# Side-chain swaps in a minibinder for an Actinomadura Knr4/Smi1-like protein

The target was a Knr4/Smi1-like domain-containing protein from Actinomadura.

Target sequence: MEWMWNRQVVLAALASLGDKGELGPPCRLEELLDLERRLDVRLPESYRDFVLRVGDGGAGPGHGLWPLRRSAKWADRGVYAPRYLATPFPFTARVPGERFEELDEHADYEDALTGSMIIAEIGHGAYFRMVVTGASPGRVWRDEVRGLRGALTPGLDFADWYANWLLRLGALKGTPAGRRRLV

Starting binder: MAESTPEQRREHDEMAARIRALIANPKTDPDELAELLRRLVEDPYPLTSAALNAGLALFVAVHQRVKARQ

Backbone model:
């Protein structure tokens, strides 16, 4: 009953973007179920539906979506491995970067970001990070702790995050390139 | 990011229903569809999921009908 992706519509919209519109093939259900069992998680419903029915990795915000296997492998680390992804994400509101300056000198700030996985790179040391386990599964955060803004900021649910990107990018391509100068 | 009010969410859901009705008619002028797409994208408030979904369908319809006209 949550967001259900229309594969034909999404792929047609992506095709209008040329080289920037390509997605990897959808995950096989068996492989996804094995991953969820191994990591002891349920992937957020909108993301899960996307990778099963639309595609896995490729076109998306930032430098593009990571394939699920890459996102999950990256998350299988830190002090809670292999339980990193199954341990709840501890934040619900914007976190200033100074919060992470109090960590042990041998700890990486990402070790505190349990229950989440990187799904895309923003660039310049920043990431889009989706909550898998926590208060709002599927919420995509801007992880700019080591970026210019120095903060961890909540954003949209995955479905809205991706659809908003696609709609706005598609509208930019469809808008006349220039405006006549009136003066 | 300011949250949408109940009124804004209702307006977006009404827009989504209007979009679906217009797309369902193959004779709807693609220039009318393109204008509606522009208004939707330029909305300063977060779109609801229904409005985003309808907006993607609208974008595809505009693209296809403009291409077919050429």
């Amino acid at each position: 009953m949550e967001w259900m992706w229309n594969r034909q519509v999404v792929l047609a919209a992506l095709a209008s973007l040329g080289d920037k519109g390509e997605l990897g093939p959808p995950c096989r259900l068996e492989e996804l179920l094995d991953l969820e069992r191994r990591l002891d998680v349920r992937l957020p419903e909108s993301y899960r539906d996307f990778v099963l029915r639309v595609g896995d990795g490729g076109a998306g915000p930032g430098h593009g979506l990571w394939p699920l296997r890459r996102s999950a492998k990256w998350a299988d680390r830190g002090v809670y491995a292999p339980r990193y992804l199954a341990t709840p994400f501890p934040f619900t509101a914007r976190v200033p970067g100074e919060r992470f300056e109090e960590l042990d000198e041998h700890a990486d700030y990402e070790d505190a970001l349990t229950g989440s996985m990187i799904i895309a790179e923003i660039g310049h040391g920043a990431y889009f990070r989706m909550v898998v386990t926590g208060a709002s599964p599927g919420r995509v955060w801007r992880d700019e702790v080591r970026g210019l803004r120095g903060a961890l900021t909540p954003g949209l649910d995955f479905a809205d995050w991706y659809a908003n990107w696609l709609l706005r990018l598609g509208a930019l391509k469809g808008t006349p390139a220039g405006r006549r100068r009136l003066v | 990011m300011a949250e949408s009010t109940p009124e804004q969410r209702r307006e977006h859901d009404e827009m989504a229903a209007r979009i679906r009705a217009l797309i369902a008619n193959p004779k709807t002028d693609p220039d009318e569809l393109a204008e509606l797409l522009r208004r939707l994208v330029e909305d300063p408030y977060p779109l609801t999921s229904a409005a985003l979904n309808a907006g993607l369908a609208l974008f595809v319809a505009v693209h296809q009908r403009v291409k077919a006209r050429q």

Every structure described here, and every gain or loss in binding, is a computational estimate rather than a measurement.

## L47Y

Mutant L47Y had diminished predicted binding. The binder's Leu47, in the loop before helix 3, had only grazed the target's Leu167. With tyrosine, no reliable binding arrangement emerged, perhaps because the larger ring fitted this spot poorly.

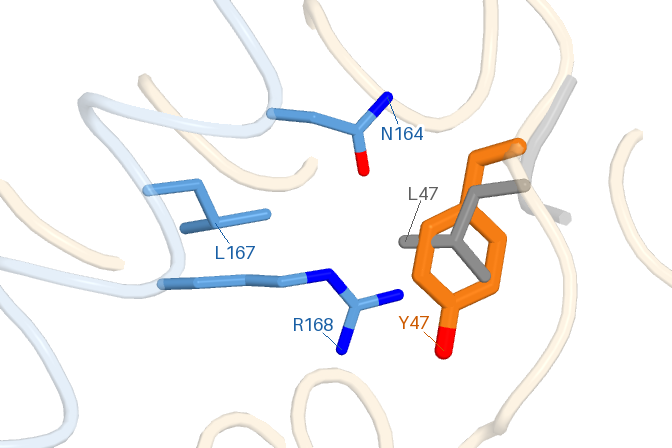
L47Y near the target's Asn164, Leu167 and Arg168, with the old side chain gray, the new one orange and target residues blue. The close-ups each come from a single predicted structure, whose polar contacts are dashed; the text goes by what most predictions agree on, which may be fewer bonds.

## L47I

With L47I, the binder was predicted to hold the target more loosely than the parent, still the starting design. This mutant could not be placed with confidence either. Isoleucine keeps leucine's size and hydrophobicity but branches nearer the backbone, so shape may have mattered in this loop.

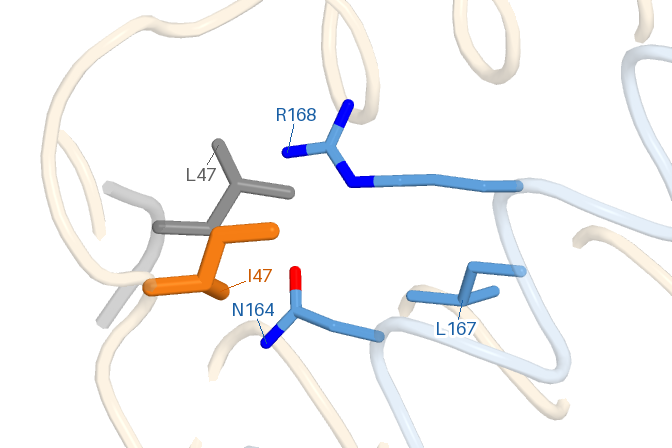
L47I near the target's Asn164, Leu167 and Arg168.

## E42D+V66Q

According to the prediction, E42D+V66Q bound better than the parent, and both swaps were carried forward. On binder helix 2, Glu42 had lacked a lasting partner, whereas the shorter Asp42 brushed the target's oppositely charged Arg168. Position 66, late in helix 3, made no consistent contact as either residue. The binder also moved, and neither swap could be credited alone.

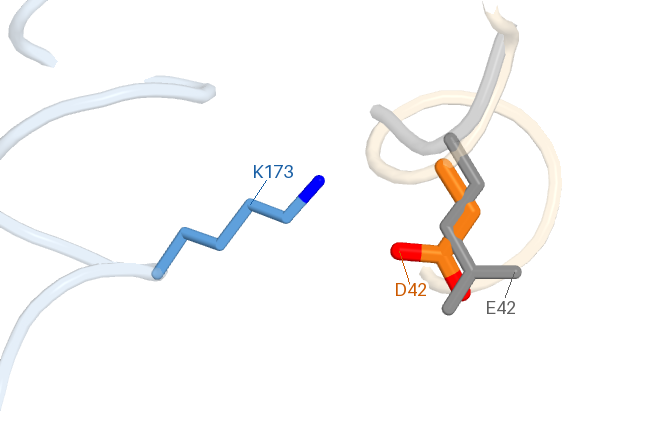
E42D with the target's Lys173.

## D43N+L47D

For D43N+L47D, the computed call was far worse. In the parent's loop, Asp43 had formed a backbone hydrogen bond to the target's Arg168, and Leu47 had rested against the same residue. The mutant had no dependable placement. Its failure fitted a preference for leucine at 47, though removing the charge at 43 may also have hurt.

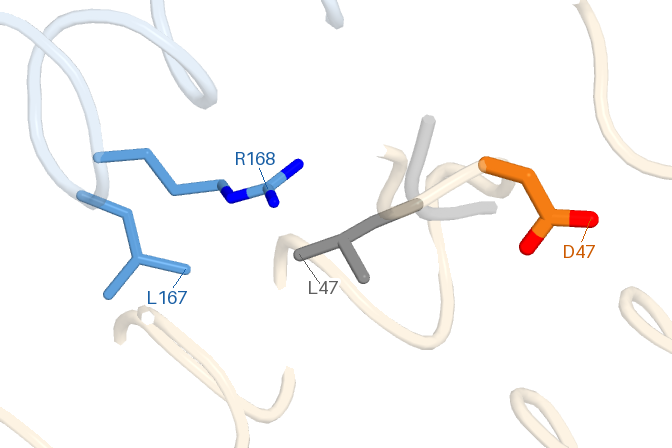
L47D, overlaid on the earlier design's pose, near the target's Leu167 and Arg168.

## R20Y

The R20Y mutant, built from the parent, was the weaker predicted binder. Neither arginine nor tyrosine at this helix 1 position engaged the target consistently. The binder repositioned and its Leu37 gained contact with the target's Ala171, which did not explain the loss.

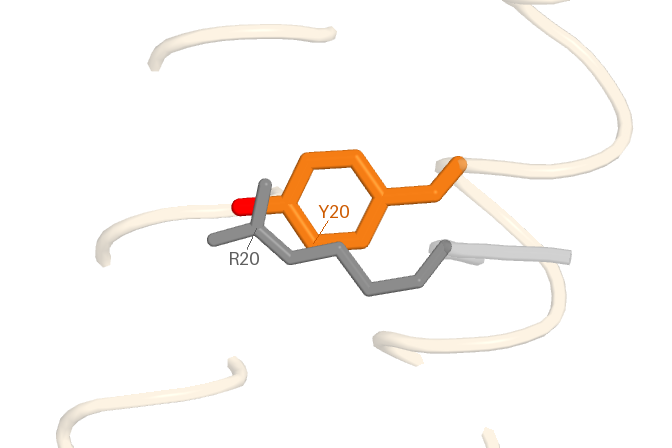
R20Y, with no target residue close enough to be drawn.

## A17E+R20Y+H63D

With A17E+R20Y+H63D, the parent was outperformed in the prediction, and this mutant replaced it. Binder positions 17 and 20 stayed out of regular contact. On helix 3, His63 had skimmed the target's Ser16, while Asp63 lightly met both Ser16 and Lys173. As the binder resettled, its Asn53 left the target's Trp3 and its Lys67 came near the like-charged Lys173.

An acid beside Lys173 was a plausible source of the gain, but H63D was never tested alone. R20Y was carried along despite its earlier result.

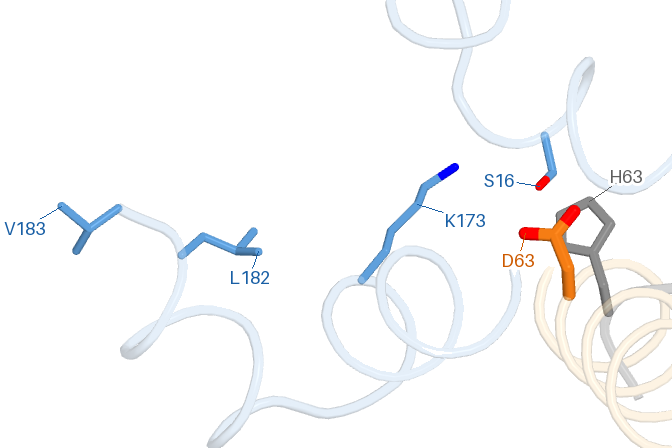
H63D near the target's Ser16, Lys173, Leu182 and Val183.

## L56M+F59T

Mutant L56M+F59T showed greatly diminished binding in the model. On binder helix 3, Leu56 had nestled against the target's Ala163, Leu166 and Leu167, and Phe59 had covered Ala13, Ser16 and Gly170. Met56 turned to Trp5 and Val9 instead, and the small, polar Thr59 merely grazed Leu167.

The displaced binder lost its hydrogen bonds from Val41 to the target's Arg168 and from Ser49 to Asp160, along with Leu52's contact with Asp160. The original pair probably seated the helix.

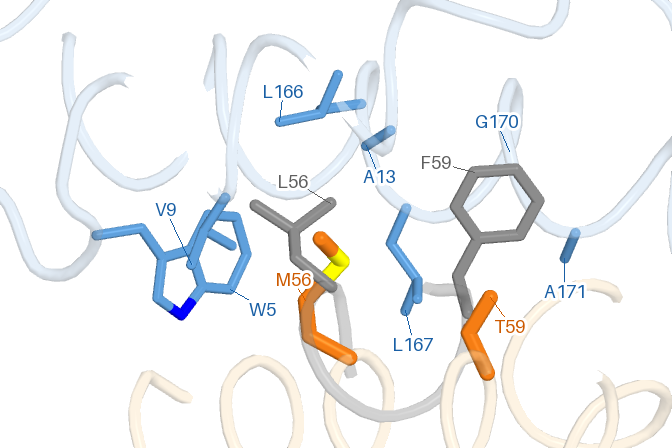
L56M+F59T among the target's Trp5, Val9, Ala13, Leu166, Leu167 and Gly170.

## D63Y+Q66E

With D63Y+Q66E, the binder was expected to hold the target far more loosely, and no trustworthy complex emerged. The parent's Asp63 had lightly met the target's Ser16 and Lys173, and its Gln66 had brushed Gly174. Trading a small acid for a bulky ring beside a lysine may have been costly, though the new charge at 66 could have contributed.

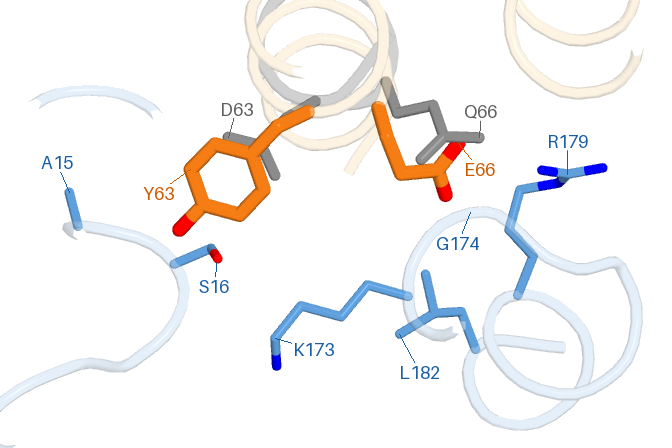
D63Y+Q66E near the target's Ser16, Lys173, Gly174 and Arg179.

## L52P+L56M+D63S

The prediction had L52P+L56M+D63S binding far worse than the parent. The binder's Leu52 had lain firmly against the target's Asp160, Ala163 and Asn164, which Pro52 only skimmed. Proline also tends to disrupt helices. Met56 kept the target's Ala163 and Leu166 but traded Leu167 for Trp5 and Val10, and Ser63 had no stable partner.

The binder shifted, losing Ser49's hydrogen bond and moving Lys67 away from the target's Lys173. A new salt bridge from its Glu3 to the target's Arg139, and contact between its Pro46 and the target's Leu156, did not compensate.

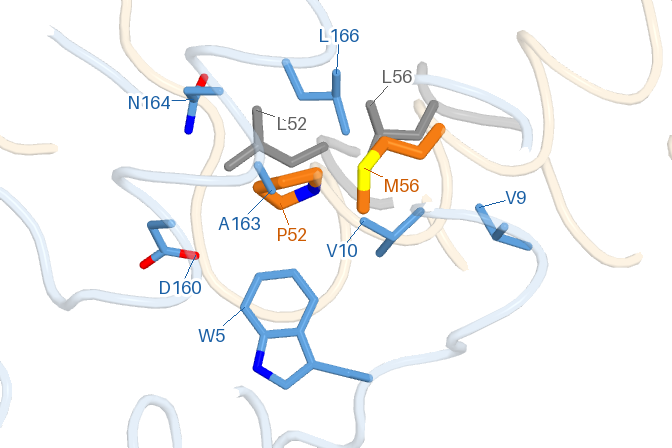
L52P+L56M near the target's Trp5, Val10, Asp160, Ala163, Asn164 and Leu166.

## L40T+L56Q+A57V

L40T+L56Q+A57V drew a computed verdict of far worse, with no convincing docking. The binder's Leu40 and Ala57 had made only glancing contacts, with the target's Leu167 and Val9 respectively. Leu56 had been much more engaged, so a polar glutamine on its hydrophobic patch was the likeliest cause, though this was not isolated.

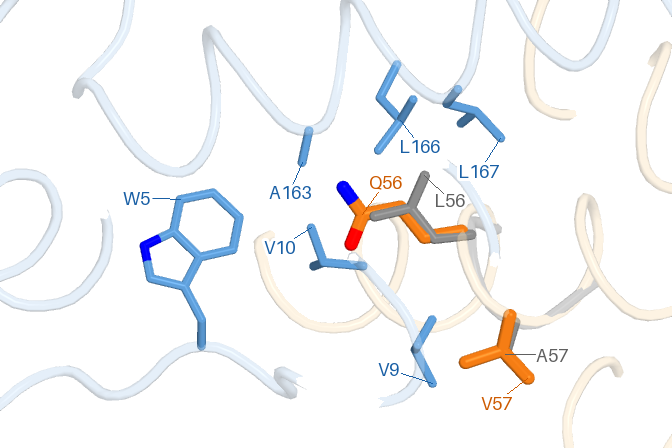
L56Q+A57V, overlaid on the earlier design's pose, near the target's Val9, Ala163, Leu166 and Leu167.

## F59I+V60L

Built from the parent, F59I+V60L was the weaker binder in the model. Of the target residues that Phe59 had covered, Ile59 kept only Ala13. The binder's Val60 had sat against the target's Ala12 and Ala13, whereas Leu60 met Val9.

The binder moved, its Asp43 gaining a backbone hydrogen bond to the target's Arg168 and its Lys67 leaving Lys173. Hydrophobicity alone seemed insufficient, as a broad ring probably suits a surface of small residues better.

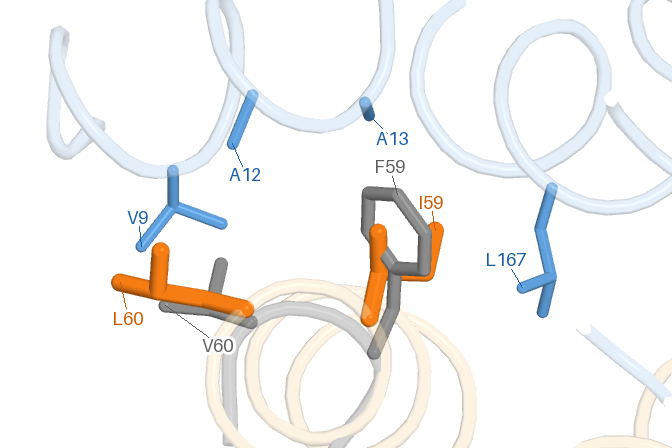
F59I+V60L, with the old binder overlaid on the new pose, near the target's Val9, Ala12, Ala13 and Leu167.

## L37R+D43W+S49G

Against L37R+D43W+S49G, the parent remained by far the better predicted binder. Its Leu37 had leaned on the target's Ala171, its Asp43 had brushed Arg168, and its Ser49 had hydrogen-bonded to Asp160. The swaps put charge at a nonpolar contact, added bulk to the loop and removed the bonding hydroxyl. Any of these could explain why the mutant had no reliable placement.

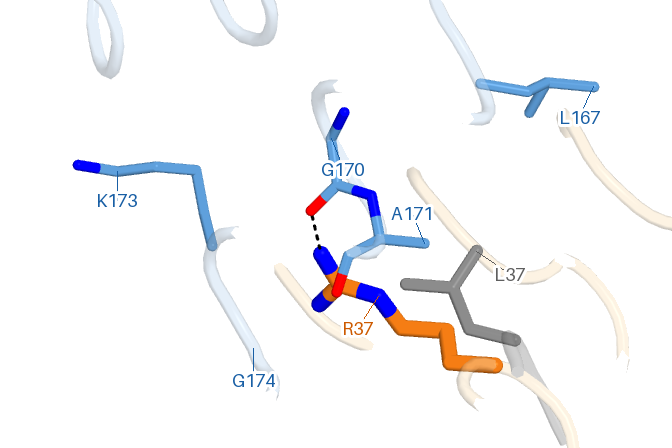
L37R near the target's Leu167, Gly170, Ala171, Lys173 and Gly174.

## L37F+L56D

Mutant L37F+L56D had sharply diminished predicted binding, and its position on the target was unresolved. Phenylalanine enlarged the binder side chain facing the target's Ala171. Aspartate put a charge where Leu56 had met the target's Ala163, Leu166 and Leu167. Burying that charge was probably the larger penalty.

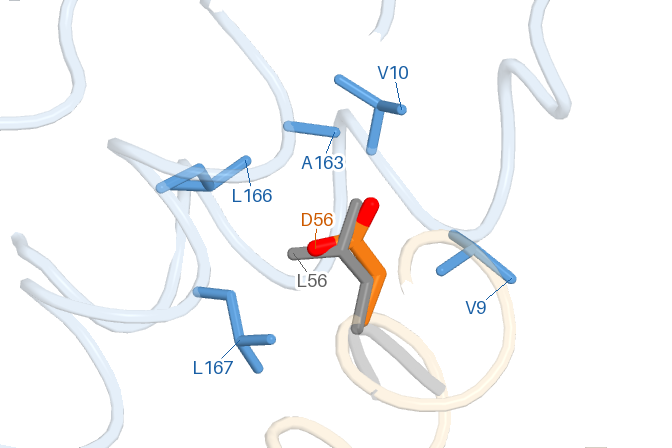
L56D, overlaid on the earlier design's pose, near the target's Val9, Ala163, Leu166 and Leu167.

## A50K

With A50K, the binder was predicted to hold the target more tightly, and it became the parent. Position 50, early in helix 3, had no persistent target contact as alanine or lysine. Elsewhere, the binder's Asn53 gained contact with the target's Asn6, and its Phe59 with Leu17. The benefit appeared indirect, and the contacts did not reveal how lysine produced it.

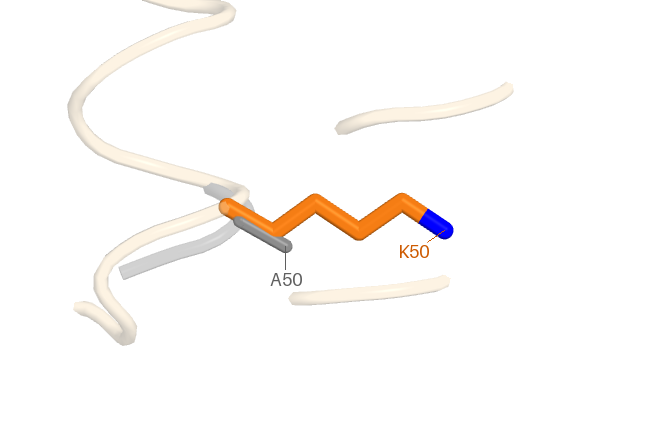
A50K, with no target residue close enough to be drawn.

## L40F+D63E+K67R

According to the prediction, L40F+D63E+K67R bound far worse. The parent's Asp63 had hydrogen-bonded to the target's Ser16 and formed a salt bridge with Lys173. The longer Glu63 still lay against Ser16 but made neither bond, suggesting that reach mattered as well as charge. Arg67 no longer sat near the like-charged Lys173.

On binder helix 2, Phe40 met the target's Leu167 more fully than leucine had, and Arg38 reached Thr175. However, the binder's Val41 lost its packing against Leu167 and Arg168, possibly crowded out by the ring, and its Asn53 left Asn6.

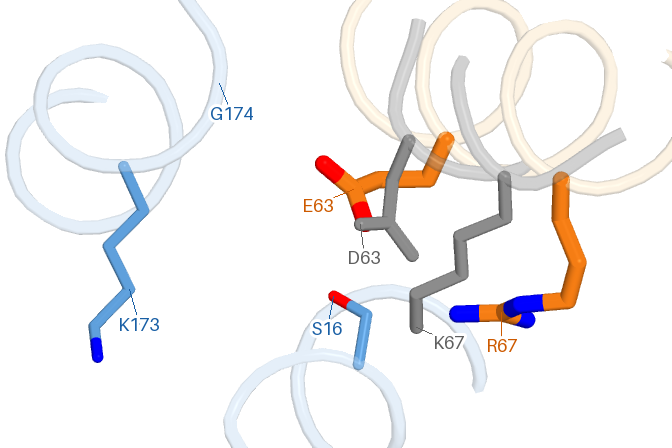
D63E+K67R near the target's Ser16, Lys173 and Gly174.

## R38P+L52M+A57K

For R38P+L52M+A57K, the modelled call was far worse. The binder's Arg38 had grazed the target's Thr175, whereas Pro38 sat against Ala171. Met52 kept only Ala163 of leucine's target partners, while Lys57 met Val9 more fully than alanine had.

The binder's Ala34 gained the target's Gly174, but its Val41 lost Ala171 and the backbone hydrogen bond to Arg168, and its Ser49 lost the bond to Asp160. Proline may have distorted helix 2 while methionine loosened helix 3.

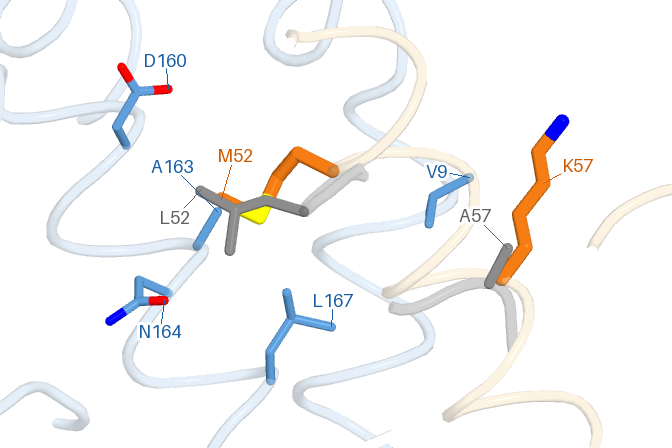
L52M+A57K near the target's Val9, Asp160, Ala163, Asn164 and Leu167.

## The resulting design and the target's preferences

The best design carried A17E+R20Y+E42D+A50K+H63D+V66Q. It was predicted to bind far better than the start, with a confidently modelled interface.

Final binder: MAESTPEQRREHDEMAERIYALIANPKTDPDELAELLRRLVDDPYPLTSKALNAGLALFVAVDQRQKARQ

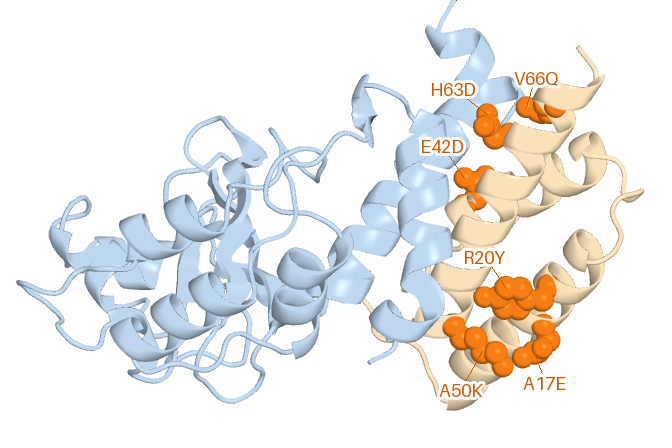
The whole final complex, with the target pale blue, the binder pale orange and side chains that differ from the start as orange spheres.

The predictions favored a hydrophobic face on binder helix 3. Leu52 lay against the target's Asp160, Ala163 and Asn164, and Leu56 against Val9, Ala163, Leu166 and Leu167. The aromatic Phe59 spanned Ala13, Ser16, Leu17 and Gly170, with the compact Val60 on Ala12 and Ala13. On helix 2, the aliphatic Leu37 and Val41 covered the target's Ala171, and Val41 also met Leu167 and bonded through the backbone to Arg168.

Short polar side chains were favored at either end of that face: the binder's Ser49 for the target's Asp160, and its Asp63 for Ser16 and Lys173. Leucine was preferred at binder position 47 and lysine over alanine at 50, although neither belonged to the final model's main contacts.

The predictions argued against polar residues or methionine at binder position 56, smaller side chains at 59, a longer or uncharged replacement for Asp63, and proline within the contacting helices. Those warnings came from combined swaps, so each remains an inference.